# Fitting a nanobody to a putative DNA endonuclease

The target, a putative site-specific DNA endonuclease, poses a problem of mixed chemistry. Its largely helical site places oily side chains beside polar and charged ones, so a binder must cover the first kind while leaving the others water or a hydrogen-bond partner.

Target: MNLNAQWIVGFVDGEGCFHIEMNPQPSMKMKCQILCSFVITQHIRDIQLLHAIKDYFGCGVVRRDKENIYCYRVRSFQHLRTIIIPFFEKHELKTKKHVDFLKFRKVILMMEKKLHLEKEGFERIQQIVLAGRKSNSKEFHENSGLDNKVDVSEERK

Starting nanobody: DVQLQESGGGSVQAGGSLTLSCTASGLSVSRSVMGWYRQAPGKERELIATITANGLTFYKDSVQGRFIITRDNTGDNTKSTVTLQMNRLKPEDTAVYYCNTIHADSDEETWGQGTRVTVSS

Backbone model:
Amino acid sequence: MNLNAQWIVGFVDGEGCFHIEMNPQPSMKMKCQILCSFVITQHIRDIQLLHAIKDYFGCGVVRRDKENIYCYRVRSFQHLRTIIIPFFEKHELKTKKHVDFLKFRKVILMMEKKLHLEKEGFERIQQIVLAGRKSNSKEFHENSGLDNKVDVSEERK
Amino acid sequence: DVQLQESGGGSVQAGGSLTLSCTASGLSVSRSVMGWYRQAPGKERELIATITANGLTFYKDSVQGRFIITRDNTGDNTKSTVTLQMNRLKPEDTAVYYCNTIHADSDEETWGQGTRVTVSS
């Protein structure tokens, strides 16, 4: 399967996810681990598409997410910074996904400068992640990892 | 296991050129992203260039246009040679240069031992 940049952009506009997780981690200075990932999820019947996307970017993994659902995932900070970010800087997404990309890019660039290791920078990243939430959950739920996902309109199906 | 071996470091006058080489061996190494980092005295190690298995490159702004990363995969996906051609070298390029790879399936990092580059004014 021979993919090109414009096809990838169109597909990611519909099916891609720029995900930022903030997980409790007591051993860290900020007591929280920030994990960034680029994810595309497909049914196993389309697993060859995930492999083609992996071959196109030259990085990442194809893994089973659940039963008949597989994902293409890039979690390496180096690969996100040097492959994923530059690709979508050059080949601009067209939908609301572009806003998600810009938030993702901002977090990645802040982490490259190690701003997340200081209180002020960490709090700025936290605000970026919380601004993506669509829930009116109580403050208790806002501090859980379950509520720091970007809006549901970014996920397939 | 992936093994990395750098070579090509040395001393050169400002404006000169050097070519670094990194030979990588191991299972599926030809499908891994390869990178060059450098560490100047008293500084943090910094990423300067990467190349994917299919030849997509990234460069740090400070080396863009002066450094060229290329890749030659040989054999049955178990060997790869990555080259960093460094042109118009400046004294601030003085550093130990490290080759690096991240294993696609495990996210494990492998580093070379480093090769020293000294650029004199």

All structures and outcomes here are computed, with a prediction model's interface score standing in for laboratory measurement.

Each step changes the baseline, the best design so far. Target residues are marked as such, and all others belong to the nanobody. Numbering is sequential along each chain.

## Step 1

Problem: Ile102, in CDR3, rests against target Gln78. What does I102V do?

Solution: The variant is superior by the score and becomes the baseline. Valine keeps the same contact with one carbon fewer, so the contacts alone do not explain the gain.

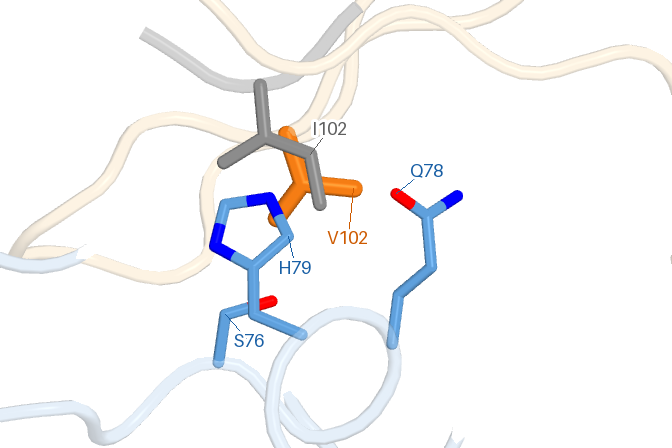
I102V beside target Ser76, Gln78 and His79, with the old side chain gray, the new one orange and target residues blue. Only one of the repeated predictions is pictured each time, with dashes for its possible hydrogen bonds; some don't hold up in repeat predictions, and the text doesn't count them.

## Step 2

Problem: Ala104, in CDR3, grazes target Gly60, Val61, Arg75, Ser76 and His79. How does A104P fare?

Solution: It is far inferior by the score, and the model finds no reliable placement for the nanobody. Proline restricts the backbone and removes its NH, which may distort the loop.

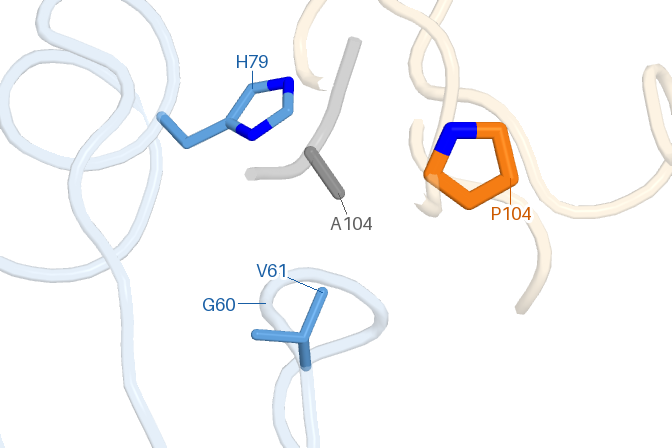
Overlay of A104P near target Gly60, Val61 and His79.

## Step 3

Problem: Asn54, in CDR2, hydrogen-bonds to the backbone of target Asp55. What follows from N54W?

Solution: The result is far inferior, with no dependable binding arrangement. Tryptophan's double ring is probably too bulky so near the target backbone.

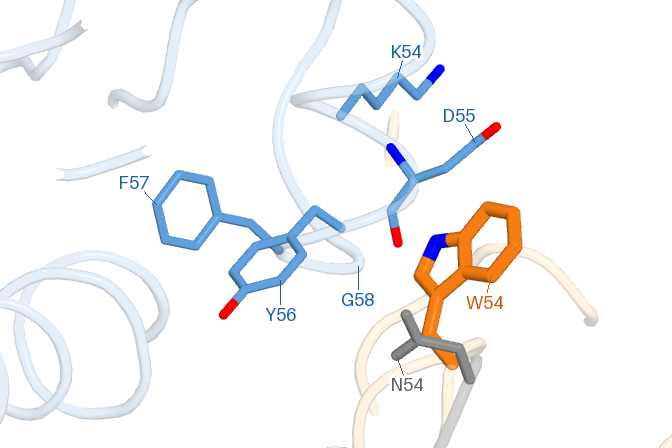
Overlay of N54W along target Lys54 to Gly58.

## Step 4

Problem: Val33, in CDR1, lies against target His79 and Ile83. What happens with V33R?

Solution: By the score, this is far inferior. Arginine keeps touching target Ile83 and hydrogen-bonds to target His79 and the target Gly58 backbone. However, the nanobody shifts: Leu56 reaches target Phe87, while Thr50, Asn100 and Val102 all lose target Gln78. Accommodating the long side chain seems to cost more than its bonds return.

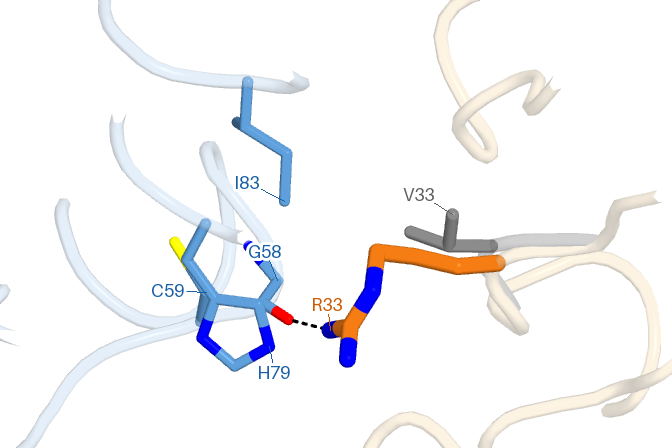
Overlay of V33R near target Gly58, Cys59, His79 and Ile83.

## Step 5

Problem: Leu56, in CDR2, only brushes target Phe57, and Ser106, in CDR3, has no lasting contact. What do L56I and S106H do together?

Solution: The pair is superior by the score, and both changes are kept. Ile56 settles against target Phe57, while His106 finds no stable partner. Isoleucine's branching may fit better, though this step cannot separate the changes.

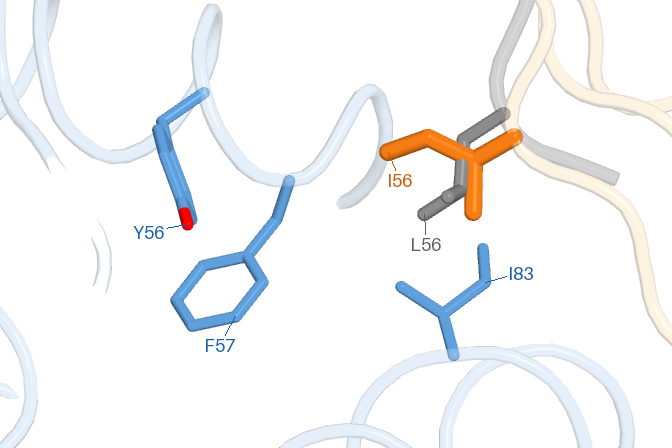
L56I beside target Tyr56, Phe57 and Ile83.

## Step 6

Problem: In CDR3, Asp105 touches target Val61 and forms salt bridges with target Arg73 and Arg75, while Asp107 hydrogen-bonds to the target Phe77 backbone. What comes of D105N with D107V?

Solution: This design is inferior. Asn105 merely skims target Val61 and Arg63, and Val107 makes no lasting contact. Removing two negative charges near arginines is a plausible cause, but each change's share is unknown.

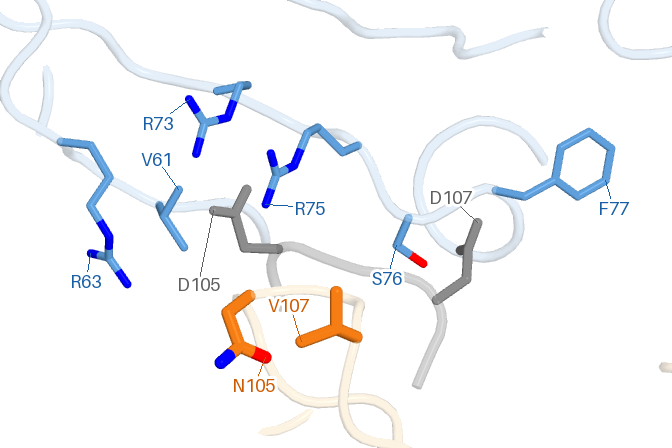
D105N and D107V with target Val61, Arg63, Arg73, Arg75, Ser76 and Phe77.

## Step 7

Problem: Thr52, in CDR2, sits against target Gly58 and Ile83, and Ala104 lightly touches target Gly60, Val61, Ser76 and His79. How do T52L and A104P fare?

Solution: They are far inferior by the score. Leu52 retains only target Ile83, and Pro104 makes glancing contacts. The nanobody moves, gaining a salt bridge from Glu44 to target Lys113 but breaking Tyr37's hydrogen bond to target Gln78. Proline was harmful alone, so leucine's part is uncertain.

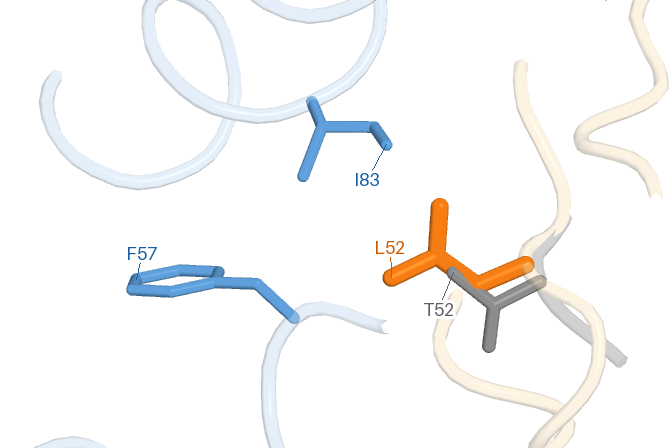
Overlay of T52L near target Phe57 and Ile83.

## Step 8

Problem: Asn54 still bonds to the target Asp55 backbone. What is the effect of N54G?

Solution: The score is about level, and the baseline keeps asparagine. Glycine makes no stable contact, and Thr50 loses a hydrogen bond to target Thr82. Both bonds appear dispensable, which supports bulk as tryptophan's problem.

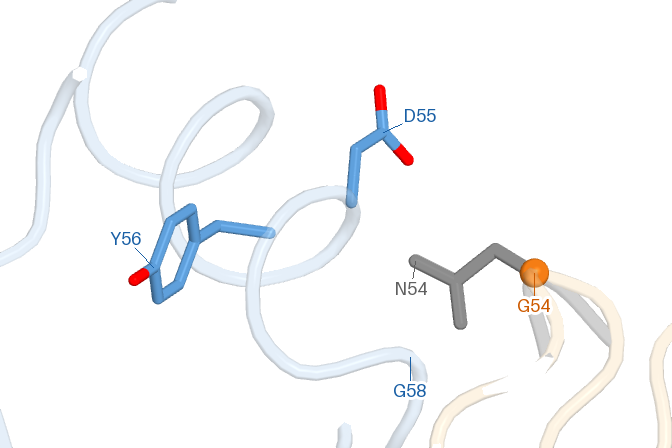
N54G beside target Asp55, Tyr56 and Gly58.

## Step 9

Problem: Phe58, in CDR2, covers target Arg81, Thr82 and Pro86. How does F58H compare?

Solution: Histidine is inferior by the score. It touches only target Thr82, which loses its bond from Thr50. The smaller, more polar ring probably covers this patch's carbon surfaces less well.

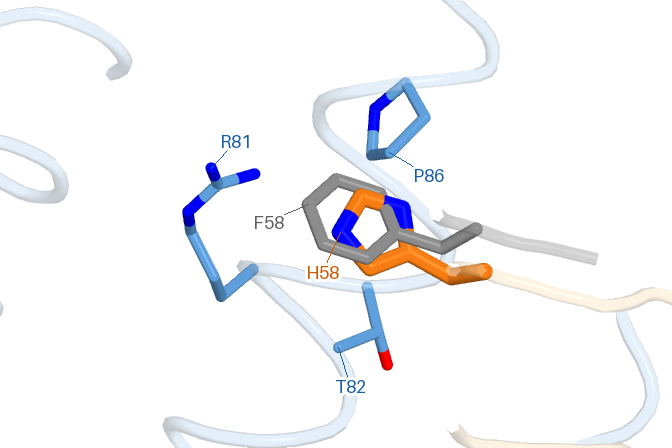
F58H beside target Arg81, Thr82 and Pro86.

## Step 10

Problem: Asn100, in CDR3, hydrogen-bonds to target Gln78. What does N100T do?

Solution: The variant is far inferior. Threonine scarcely reaches the glutamine, and framework Tyr37 loses its bond to it too. Asparagine's amide likely holds target Gln78 in position for both partners.

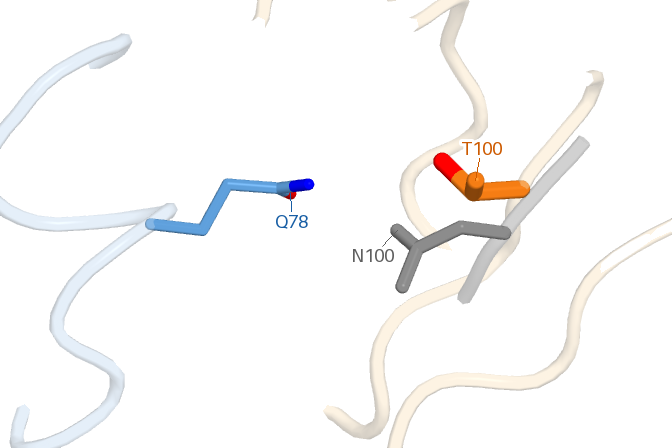
N100T beside target Gln78.

## Step 11

Problem: In CDR1, Ser28 has no regular partner, while Val33 meets target His79 and Ile83. What happens with S28I and V33G?

Solution: The combination is far inferior by the score. Ile28 also lacks a partner, and Gly33 only grazes target His79. Lost valine packing is the likelier cause, although neither change is tested alone.

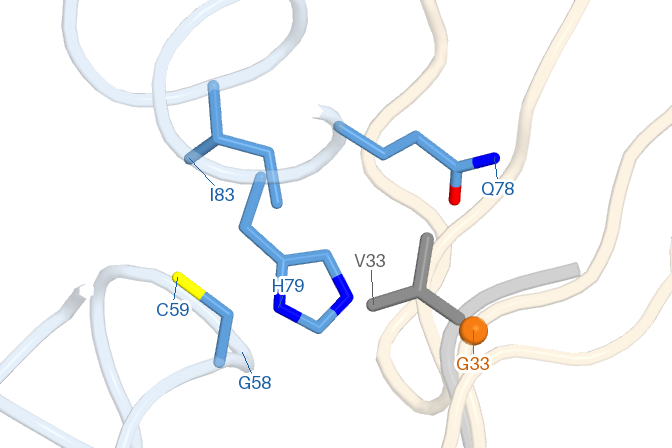
V33G with target Gly58, Cys59, Gln78, His79 and Ile83.

## Step 12

Problem: Thr52 contacts target Gly58 and Ile83, whereas His106 has no consistent contact. What follows from T52L with H106T?

Solution: The pair is far inferior and cannot be placed with confidence. Both designs containing Leu52 fare badly, suggesting crowding, but each carries a second change.

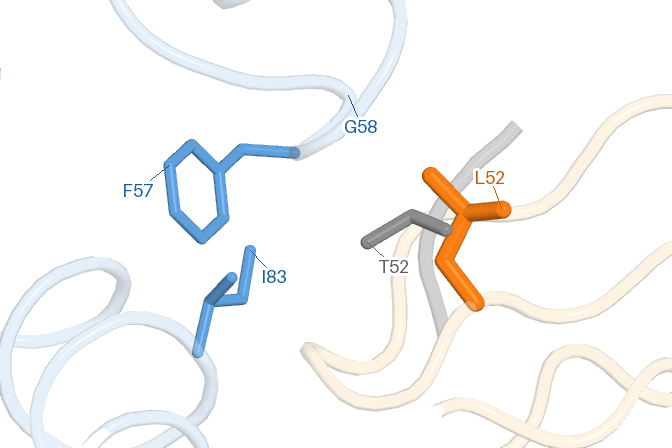
T52L beside target Phe57, Gly58 and Ile83.

## Step 13

Problem: Ile56 leans on target Phe57, and Val102 on target Gln78. How do I56A and V102I fare?

Solution: By the score they are far inferior, and no trustworthy complex emerges. Alanine probably gives up hydrophobic contact, while Ile102 reverses an earlier gain, so both may contribute.

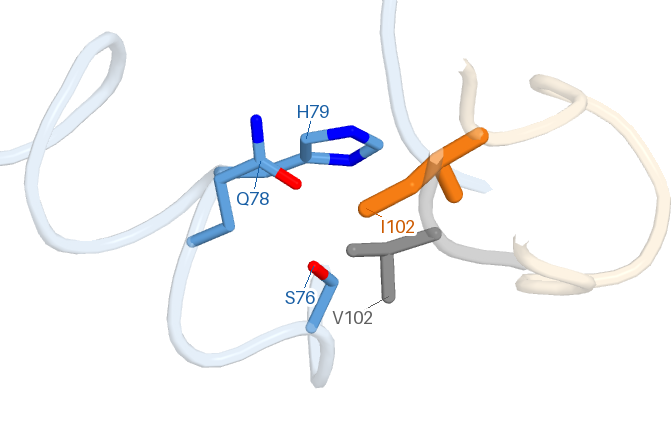
V102I beside target Ser76, Gln78 and His79.

## Step 14

Problem: Phe58 spans target Arg81, Thr82 and Pro86. What is the effect of F58I?

Solution: Isoleucine is far inferior, leaving the nanobody's position uncertain. Oiliness alone seems insufficient, perhaps because a branched chain cannot replace a flat ring.

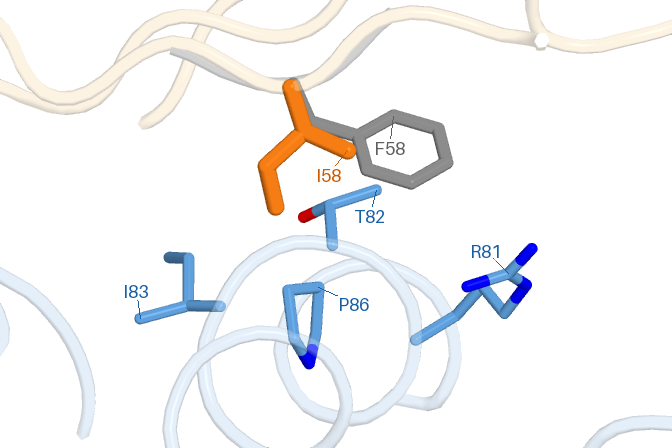
Overlay of F58I near target Arg81, Thr82, Ile83 and Pro86.

## Step 15

Problem: Ile56 presses against target Phe57. What does I56V do?

Solution: The change is inferior by the score. Valine holds no lasting contact, and Thr52 loses target Gly58. Isoleucine's extra carbon apparently supplies the necessary reach.

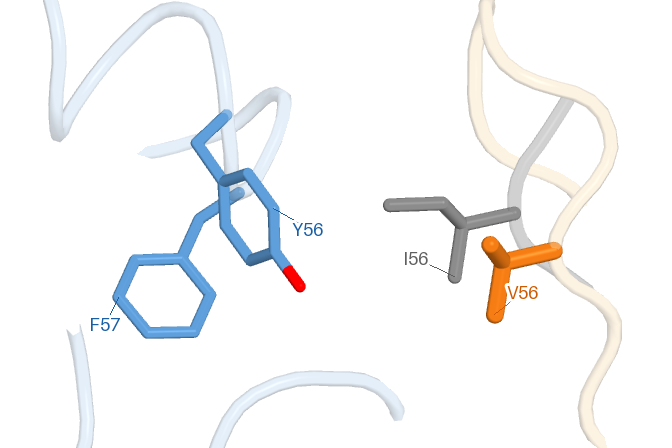
I56V beside target Tyr56 and Phe57.

## Step 16

Problem: Phe58 lies across target Arg81, Thr82 and Pro86. How does F58Y compare?

Solution: The two are roughly equal by the score, and phenylalanine stays. Tyrosine keeps all three contacts and adds a hydrogen bond to target Arg81. The ring seems to do the work, while the new bond may simply replace one with water.

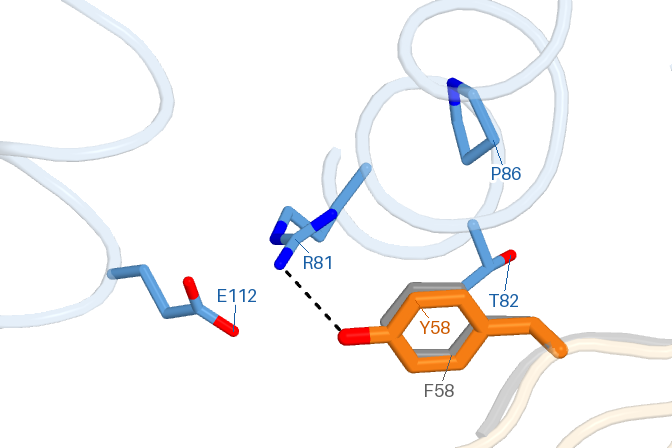
F58Y with target Arg81, Thr82, Pro86 and Glu112.

## Step 17

Problem: Val102 touches target Gln78. What happens with V102Y?

Solution: Tyrosine is superior by the score and joins the baseline. It lies against target Cys59 and His79, and the nanobody shifts. Val33 trades target His79 for target Gly58, Leu47 meets target Gln78, and Asn54 meets target Tyr56, while Thr50 loses target Gln78 and Thr82. Since both valine and tyrosine improve on what they replace, fit probably matters more than size here.

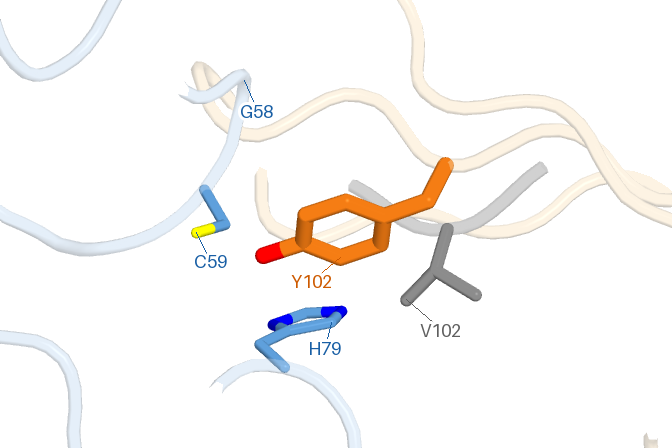
Overlay of V102Y near target Gly58, Cys59 and His79.

## Step 18

Problem: Ile56 now nestles among target Phe57, Ile83 and Phe87, and its neighbor Thr57 skims target Thr82 and Pro86. What comes of I56L with T57A?

Solution: The result is far inferior, with no convincing placement. Leucine may fit this hydrophobic cluster poorly, consistent with step 5, but losing threonine could also matter.

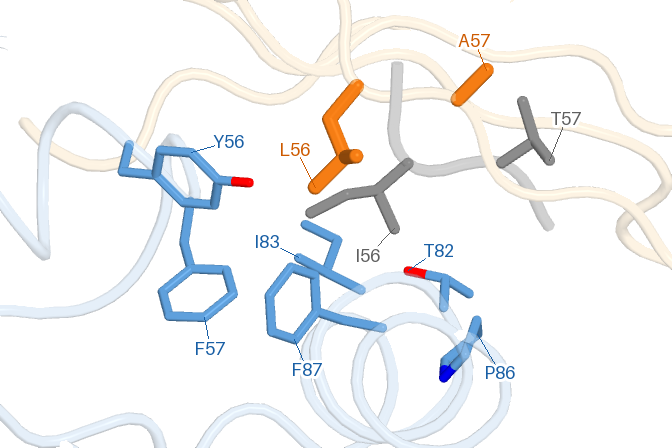
I56L and T57A with target Tyr56, Phe57, Thr82, Ile83, Pro86 and Phe87.

## What this target wants

The best design comes from step 17. It carries L56I, I102Y and S106H relative to the start, and is far superior to it by the score, with a confidently predicted interface.

Final nanobody: DVQLQESGGGSVQAGGSLTLSCTASGLSVSRSVMGWYRQAPGKERELIATITANGITFYKDSVQGRFIITRDNTGDNTKSTVTLQMNRLKPEDTAVYYCNTYHADHDEETWGQGTRVTVSS

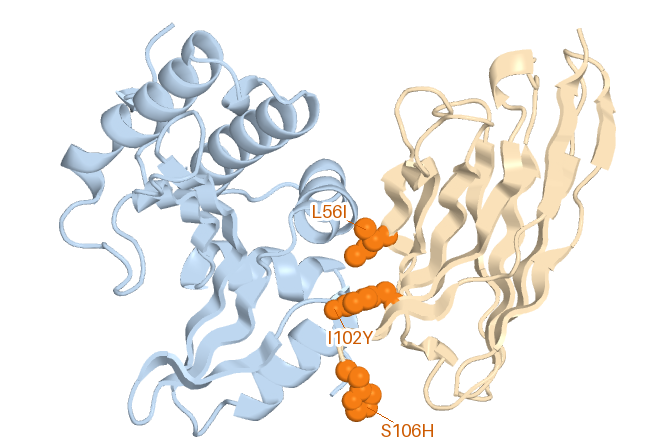
The final complex, with the target pale blue, the nanobody pale orange and side chains that differ from the start as orange spheres.

The predictions favor closely fitted hydrophobic side chains: compact Val33 against target Ile83, Ile56 among target Phe57, Ile83 and Phe87, and phenylalanine or tyrosine at 58 over target Arg81 and Thr82. At 102 they prefer tyrosine, against target Cys59 and His79.

Among polar residues, they favor keeping Tyr37 bonded to target Gln78 and retaining Asn100, which appears to support that bond. Thr52 and the aspartates at 105 and 107 also look worth keeping, though that evidence comes from paired changes, and Asp105 ends up near the like charge of target Asp55.

The predictions disfavor proline at 104, tryptophan at 54, arginine at 33, a shorter chain at 56, and histidine or isoleucine at 58. Overall, they reward matching the site's shape more than adding hydrogen bonds.